The target was a bacterial glutaredoxin with the sequence: MSPLLCYTGEFLVPRIKLYTTKSCPFCIAAKNLLKINNLRFEEIDLTSRAELRLEISTKYNWRTVPLIIIDDKFIGGFDELNRLNNEGRLV

The starting antibody Fv, numbered sequentially along each chain, was: VH: QVQLVQSGAEVKKPGASVKVSCKASGYSYLDPDTNWMRQAPGQGLEWMGWIDDNSGITTYADKFQGRVTFTLDTSISTAYMELSRLRSDDTAVYYCARRQEDMSLWNFAKWGQGTLVTVSS VL: DVVMTQSPLSLPVTLGQPASISCRSSQSLLKYNVFNYLHWYLQKPGQSPQLLIYLASLRHWGVPDRFSGSGSGTDFTLKISRVEAEDVGVYYCMQSLQLPPTFGQGTKLEIK

Modelled complex:
């Protein structure tokens, strides 16, 4: 029995987090890219959540979606994710 | 909703300069960017460049490099385009525009009403 | 620079009939094997341009569904299924894959 597997929260949270809005074509492309690579992710939908949107945009100095975080490191949007994938550095 | 309101029409002589203003009003979550386009009479549209309101960094199209300057007055939410050493072929309607919000995409979803600049001797 | 070529340059259409406008780019506009960086604008008489279609086929907010875009790579089409009087104006395609963004020369749509 691993003590880490007995705890909630951090261990079960996917290492990839996406901030998105509904019907965003680059958000859809980011999710598809992750799914094709069999990578789990947490999606946070910012549609109609103006206060949270401003908070997140200010925190990362990034105004567009998707806003992507891998292993608690902000990496950018779809362009940056696609570049990591093409370089074999996503997995 | 963000709206872009530009300054009025201008008549200039060759060799002069013109400064067009673009005032943004309304609500936006995001730092504004300002793109500038122009349209000569009976002609298509031409991109002149842009300014990033957050950093103040400018990018000018090669054709206008050295003659155009973009500036900001953030206290009144206004961007400016100044074109110097005017020639008769600078006669055009000048537009400010913003990229579509939410996306890192260079499509222009919001446009000012246009400013006619006439250069004649 | 990427050259954008539209045809026809003048398009008289009977009210209620379909219209089709072609746009060709000198280089492929396809990126990521998914997105075509091609956008369509309408400039009504006396007005500034307004965005109709982005990424070749996506309708901008508030654009009627009688407008549709298609195509990939270098060849793109804007279609209006049933032309209305308010559709009169000049239609422009624009590419945004490479700086500078460049526009087609325009297609003037008129009711005949």
């Amino acid at each position: 029995m691993s003590p880490l597997l007995c705890y909630t929260g951090e261990f079960l949270v996917p290492r990839i987090k996406l901030y998105t809005t509904k019907s965003c074509p680059f958000c859809i492309a980011a999710k598809n890219l992750l799914k094709i690579n069999n990578l789990r992710f947490e999606e946070i939908d910012l549609t109609s959540r103006a206060e949270l949107r401003l908070e997140i945009s200010t925190k990362y100095n990034w105004r567009t979606v998707p806003l992507i975080i891998i292993d608690d490191k902000f990496i950018g949007g779809f362009d940056e994710l696609n570049r990591l994938n093409n370089e074999g550095r996503l997995v | 909703q963000v709206q872009l309101v530009q300054s009025g029409a201008e008549v200039k002589k060759p060799g002069a300069s013109v400064k067009v203003s673009c005032k943004a009003s309304g609500y936006s979550y995001l730092d504004p960017d300002t793109n500038w386009m122009r349209q000569a009479p009976g002609q298509g549209l031409e991109w002149m460049g842009w300014i990033d309101d957050n950093s103040g960094i400018t990018t000018y199209a090669d054709k206008f490099q050295g003659r155009v300057t973009f500036t900001l007055d953030t206290s009144i939410s206004t961007a400016y385009m100044e074109l110097s050493r005017l020639r008769s072929d600078d006669t055009a309607v000048y537009y400010c525009a913003r990229r579509q919000e939410d996306m890192s995409l260079w499509n222009f979803a919001k446009w000012g009403q246009g400013t006619l600049v006439t250069v004649s001797s | 620079d990427v050259v954008m070529t539209q045809s026809p340059l003048s398009l008289p259409v009977t009210l209620g009939q379909p219209a089709s406008i072609s746009c060709r780019s000198s280089q492929s506009l396809l990126k990521y094997n998914v997105f075509n960086y091609l956008h369509w604008y309408l400039q009504k008489p006396g007005q500034s341009p307004q965005l109709l279609i982005y990424l070749a086929s996506l309708r901008h907010w508030g654009v009627p569904d009688r407008f549709s875009g298609s195509g990939s790579g270098t060849d793109f089409t804007l279609k209006i299924s049933r032309v209305e009087a308010e559709d009169v104006g000049v239609y422009y395609c624009m590419q945004s894959l490479q700086l500078p963004p460049t526009f087609g020369q325009g297609t003037k749509l008129e009711i005949k």

Nothing was measured in the laboratory; all structures and effects on binding were computational predictions.

## Step 1: VL V34→I

Predicted binding after VL V34→I, in CDR-L1, was better than that of the starting design. Valine had made no consistent contact, whereas isoleucine grazed target A29 and F78, and VH Y29 gained contact with target R53. The extra carbon may have extended the hydrophobic surface against these helical residues. The variant became the incumbent.

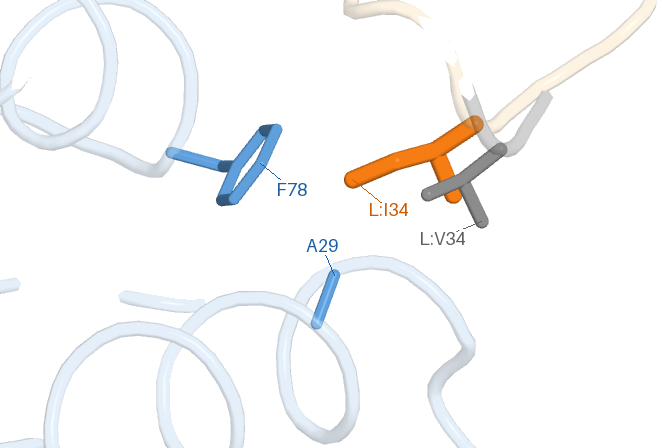
VL V34→I is shown with target A29 and F78, with the old side chain gray, the new one orange and target residues blue. The close-ups each come from a single predicted structure, whose polar contacts are dashed; some don't hold up in repeat predictions, and the text doesn't count them.

## Step 2: VH S104→D

Relative to the incumbent, VH S104→D in CDR-H3 was predicted to favor complex formation, and it was carried forward. Both side chains only brushed target F26 and T64, and a salt bridge between VH D31 and target R63 was lost. The contacts did not explain the gain.

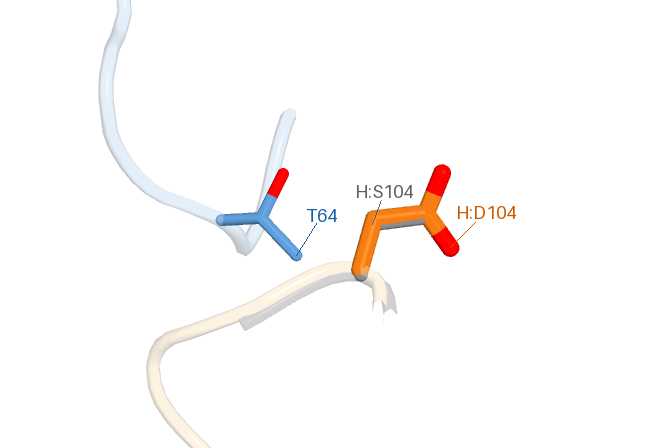
VH S104→D is shown with target T64.

## Step 3: VH D31→E

VH D31→E, in CDR-H1, seemed to leave computed affinity about where it was. Aspartate had lain at the edge of target R63, whereas glutamate rested against it, with a salt bridge and a backbone hydrogen bond. The cost of desolvating and ordering the longer side chain may have offset these interactions. D31 was kept.

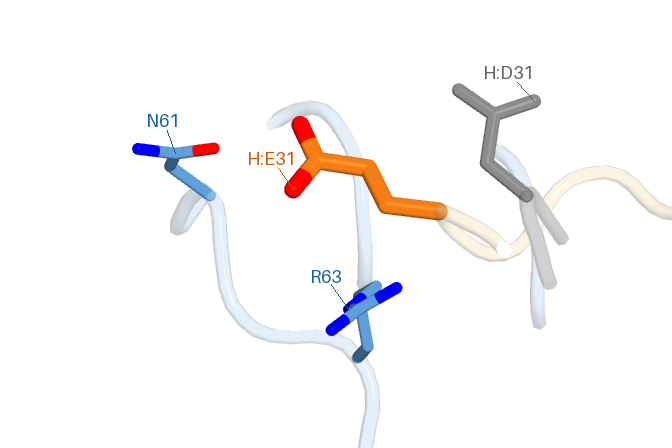
VH D31→E is shown with target N61 and R63.

## Step 4: VH D104→Y

With VH D104→Y, modelled binding weakened sharply. Tyrosine lay more fully against target T64 but gave up aspartate's slight contact with target F26, and neighboring VH L105 also lost F26. The bulky ring probably disturbed this part of CDR-H3, and aspartate was retained.

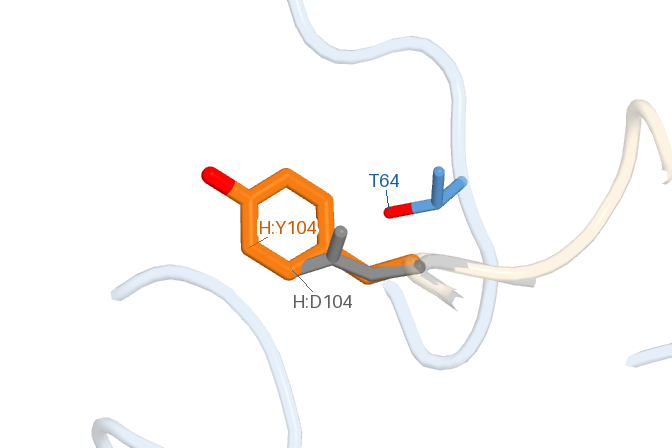
VH D104→Y is shown with target T64.

## Step 5: VH Y29→L

The VH Y29→L variant was assessed next, and its predicted binding was on par with that of the incumbent. This CDR-H1 position exchanged contact with target L54 for contact with A50, a helical turn away. One hydrophobic contact apparently served as well as the other, and the incumbent stood.

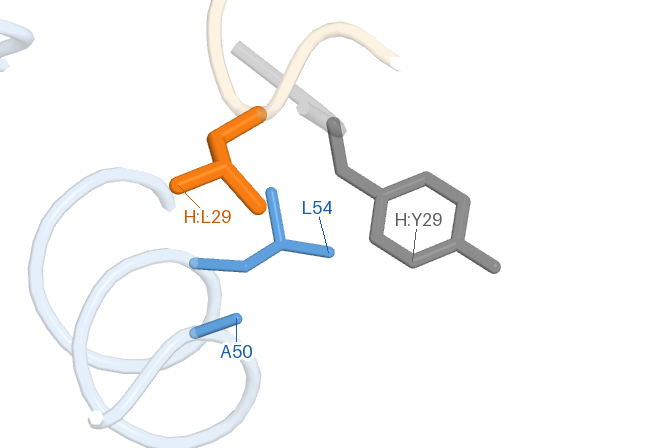
VH Y29→L is shown with target A50 and L54.

## Step 6: VH L105→W

Computed binding after VH L105→W, in CDR-H3, was far worse than that of the incumbent. Leucine had rested on target F26. Tryptophan reached target P25 as well, but VH M103, VL Y37 and VL L55 all lost contact with F26. The indole seemed to crowd out the residues that shared this ring, and it was rejected.

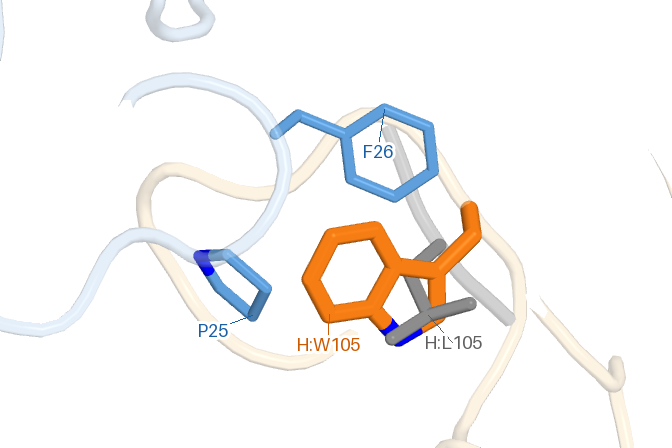
VH L105→W is shown with target P25 and F26.

## Step 7: VL Y37→W

Compared with the incumbent, VL Y37→W in CDR-L1 strongly disfavored complex formation in the model. Both aromatic side chains lay against target F26, so the contacts offered no explanation, although the larger ring may have fitted less well. Tyrosine stayed.

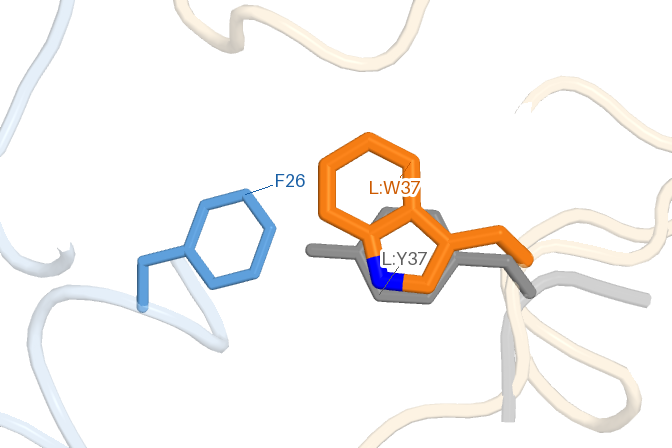
VL Y37→W is shown with target F26.

## Step 8: VL F35→M

VL F35→M, also in CDR-L1, appeared to leave predicted affinity much lower. Phenylalanine had spanned P25, F26 and A29 on a target helix, while methionine no longer reached A29. A flexible chain was presumably a poor replacement for a broad, rigid ring on this surface. The substitution was discarded.

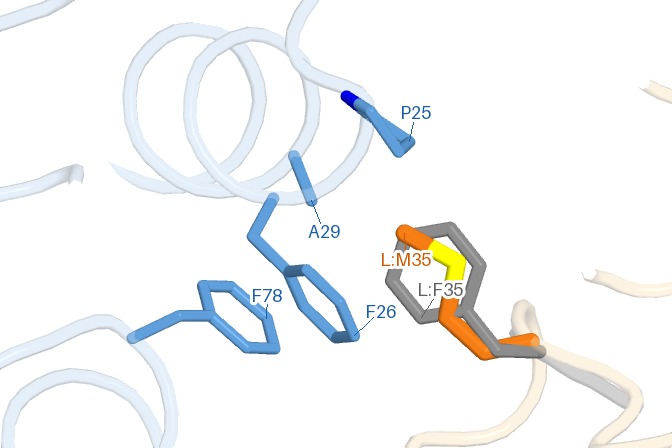
VL F35→M is shown with target P25, F26, A29 and F78.

## Step 9: VH L30→I

With VH L30→I, in CDR-H1, modelled binding held steady. Leucine had skimmed target R53, L54, S57 and R63, whereas its β-branched isomer settled against R63 alone. Firmer local contact may have balanced the loss of diffuse contact. The incumbent was unchanged.

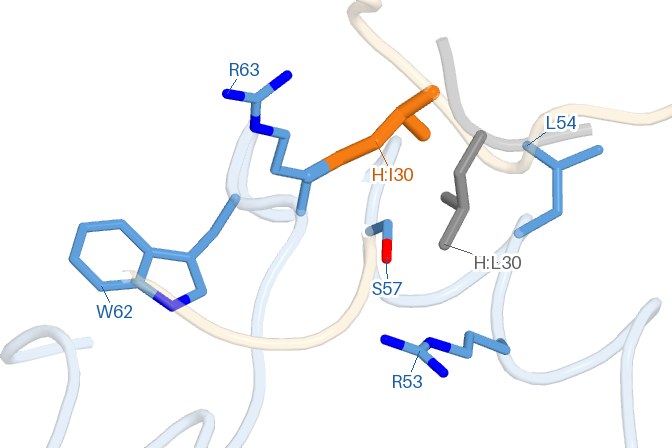
VH L30→I is shown with target R53, L54, S57, W62 and R63.

## Step 10: VH M103→L

For the VH M103→L variant, predicted binding was stronger than that of the incumbent. This CDR-H3 leucine preserved methionine's contacts with target P25 and F26 and added C24, although VL L55 lost contact with F26. The branched, less flexible side chain probably fitted better where the target loop entered the helix. The variant became the new incumbent.

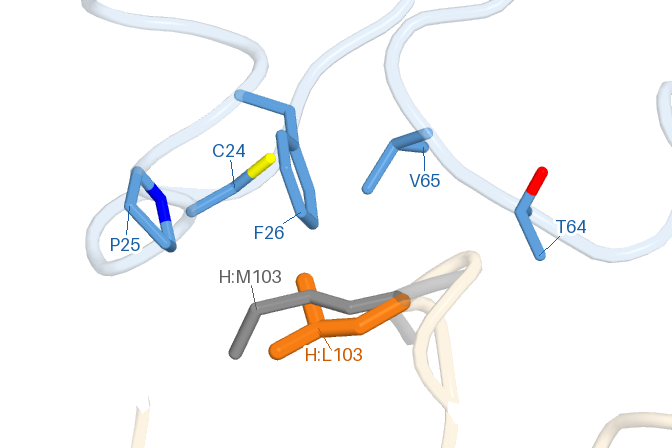
VH M103→L is shown with target C24, P25, F26, T64 and V65.

## Step 11: VH Y29→W

Expected binding after VH Y29→W was comparable to that of the incumbent. Tyrosine now lay against target A50, and tryptophan met L54 instead. The larger ring seemed merely to relocate a hydrophobic contact, and it was not adopted.

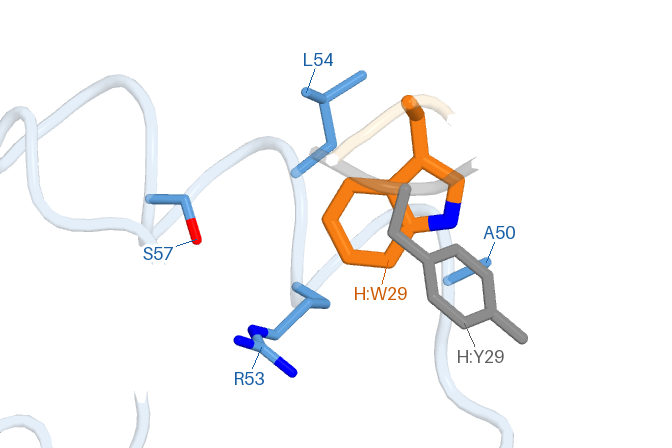
VH Y29→W is shown with target A50, R53, L54 and S57.

## Step 12: VH D104→S

Relative to the incumbent, the reversion VH D104→S was predicted to disfavor complex formation. Both residues sat against target T64, but with serine present, VH L103 lost target C24 and P25. Aspartate may therefore have supported a CDR-H3 conformation that neither serine nor tyrosine held as well. It was retained.

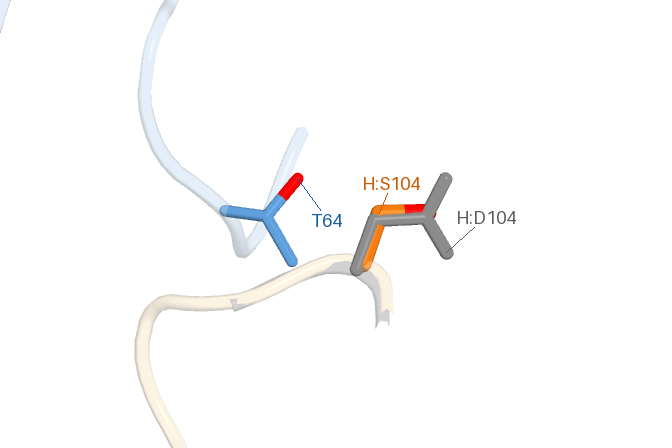
VH D104→S is shown with target T64.

## Step 13: VH Y29→D

VH Y29→D seemed to leave computed affinity essentially unchanged. Contact again moved from target A50 to L54. Since a small acid performed about as well as aliphatic and aromatic residues, side-chain identity probably mattered little here. Y29 remained.

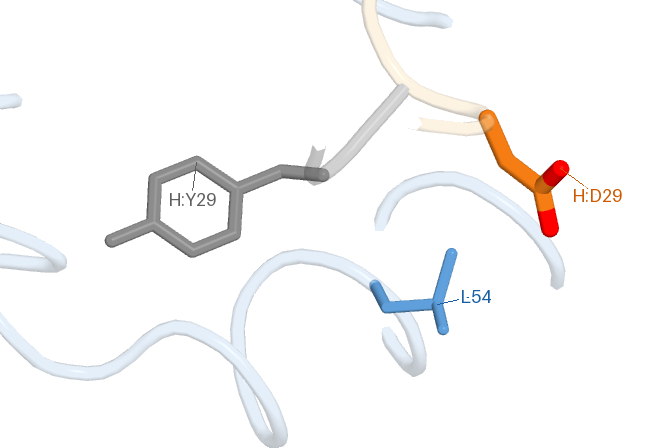
VH Y29→D is shown with target L54, with the old binder superposed on the new pose.

## Step 14: VH D102→E

With VH D102→E, in CDR-H3, predicted binding stayed level. Glutamate preserved the salt bridge to target R53 and the main-chain hydrogen bond to target V65. It also hydrogen-bonded to target T21 and leaned on T21 and V65. The interactions common to both acids were perhaps the ones that mattered, and D102 was kept.

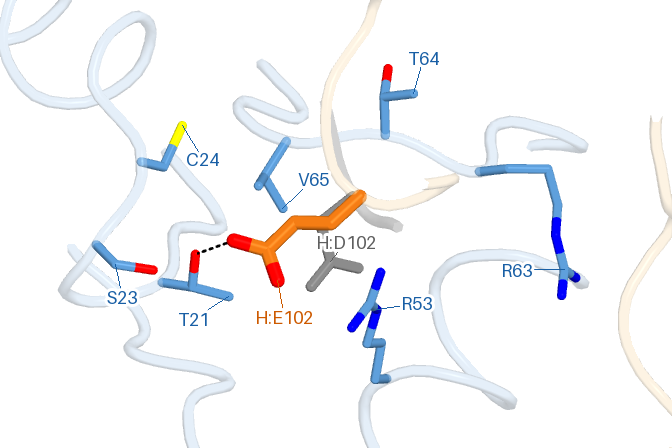
VH D102→E is shown with target T21, S23, C24, R53, R63, T64 and V65.

## Step 15: VH Y27→D

When VH Y27→D was assessed, its modelled binding roughly matched that of the incumbent. The CDR-H1 tyrosine had only grazed target A50, and aspartate made no persistent contact. There was apparently little to lose at this peripheral position, and the incumbent stood.

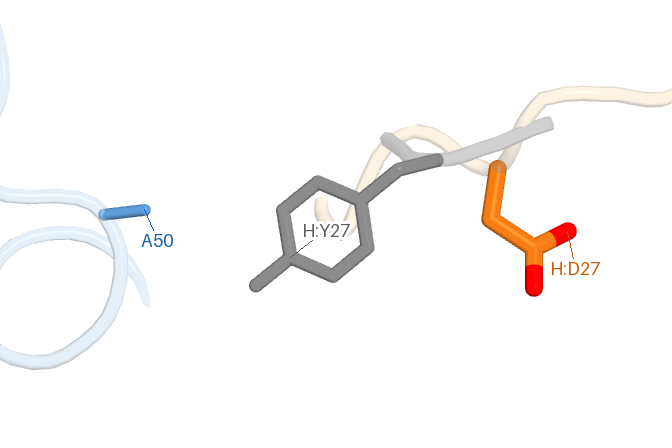
VH Y27→D is shown with target A50.

## Step 16: VL Y32→R

Predicted binding after VL Y32→R, in CDR-L1, was far poorer than that of the incumbent. Tyrosine had lain across helical target residues F78, D79 and N82 and hydrogen-bonded to D79. Arginine formed a salt bridge with D79 but forfeited that packing and approached the positively charged target R83. Meanwhile, VH D104 came near the like-charged target D79, and VL Y37 lost target F26 as VL L55 regained it. Lost aromatic packing and charge repulsion probably outweighed the salt bridge, and the substitution was rejected.

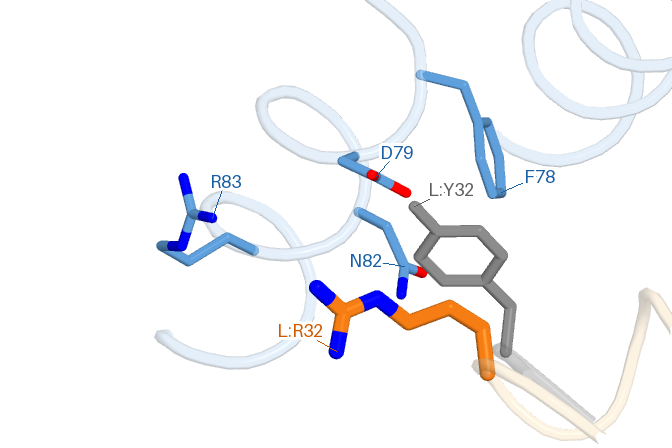
VL Y32→R is shown with target F78, D79, N82 and R83.

## Step 17: VL L55→K

Against the incumbent, VL L55→K in CDR-L2 was predicted to disfavor complex formation severely. Leucine had rested on target P25. The lysine variant could not be placed reliably on the target, so its contacts were unknown, though a charge would plausibly be costly beside this nonpolar patch. Leucine was kept.

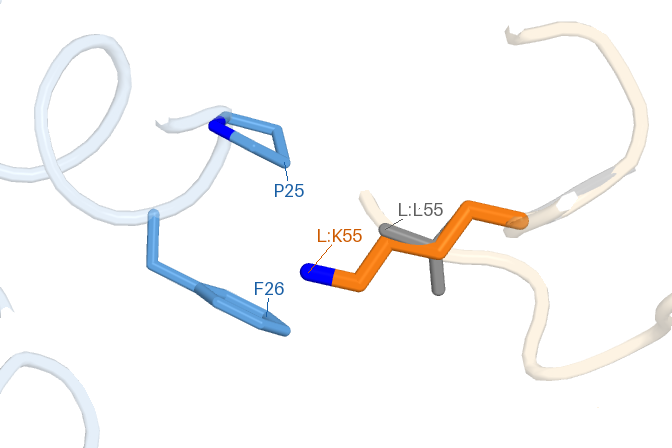
VL L55→K is shown with target P25 and F26, with the variant superposed on the earlier design's pose.

## The resulting design and the target's preferences

The best design overall carried VL V34→I and VH M103→L/S104→D. Its predicted binding was far better than that of the starting design, and its interface was modelled with confidence.

Its sequence was: VH: QVQLVQSGAEVKKPGASVKVSCKASGYSYLDPDTNWMRQAPGQGLEWMGWIDDNSGITTYADKFQGRVTFTLDTSISTAYMELSRLRSDDTAVYYCARRQEDLDLWNFAKWGQGTLVTVSS VL: DVVMTQSPLSLPVTLGQPASISCRSSQSLLKYNIFNYLHWYLQKPGQSPQLLIYLASLRHWGVPDRFSGSGSGTDFTLKISRVEAEDVGVYYCMQSLQLPPTFGQGTKLEIK

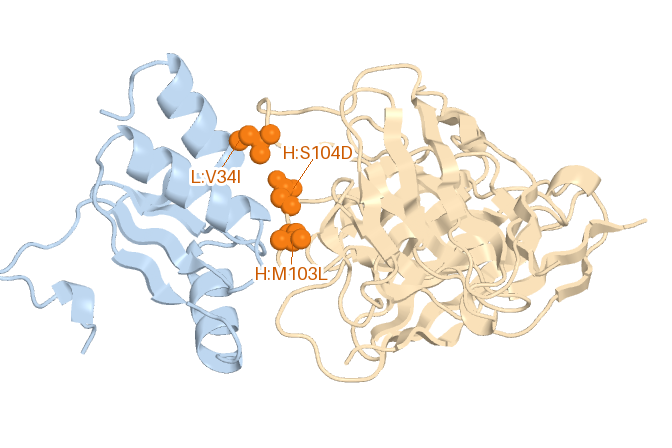
The whole final complex is shown with the target pale blue, the binder pale orange and the side chains that differ from the start as orange spheres.

The predictions favored a closely fitted hydrophobic surround for target P25 and F26, supplied by leucines at VH 103, VH 105 and VL 55 and by the rings of VL F35 and Y37. VL L58 also contacted P25 but was never varied. Nearby, isoleucine was preferred to valine at VL 34, and tyrosine at VL 32 offered both a flat face and a hydrogen bond to the target helix bearing F78, D79 and N82.

Among the polar positions, aspartate was preferred at VH 104, beside target T64, while either acid at VH 102 paired with target R53. VH D31 and D33 engaged target R63 in the final model, but the substitutions tried at VH 27, 29, 30 and 31 made little difference, and added contacts did not guarantee better predicted binding. The predictions argued against larger side chains at VH 104, VH 105 and VL 37, against replacing the ring of VL F35 with a flexible chain, and against positive charge at VL 32 or VL 55.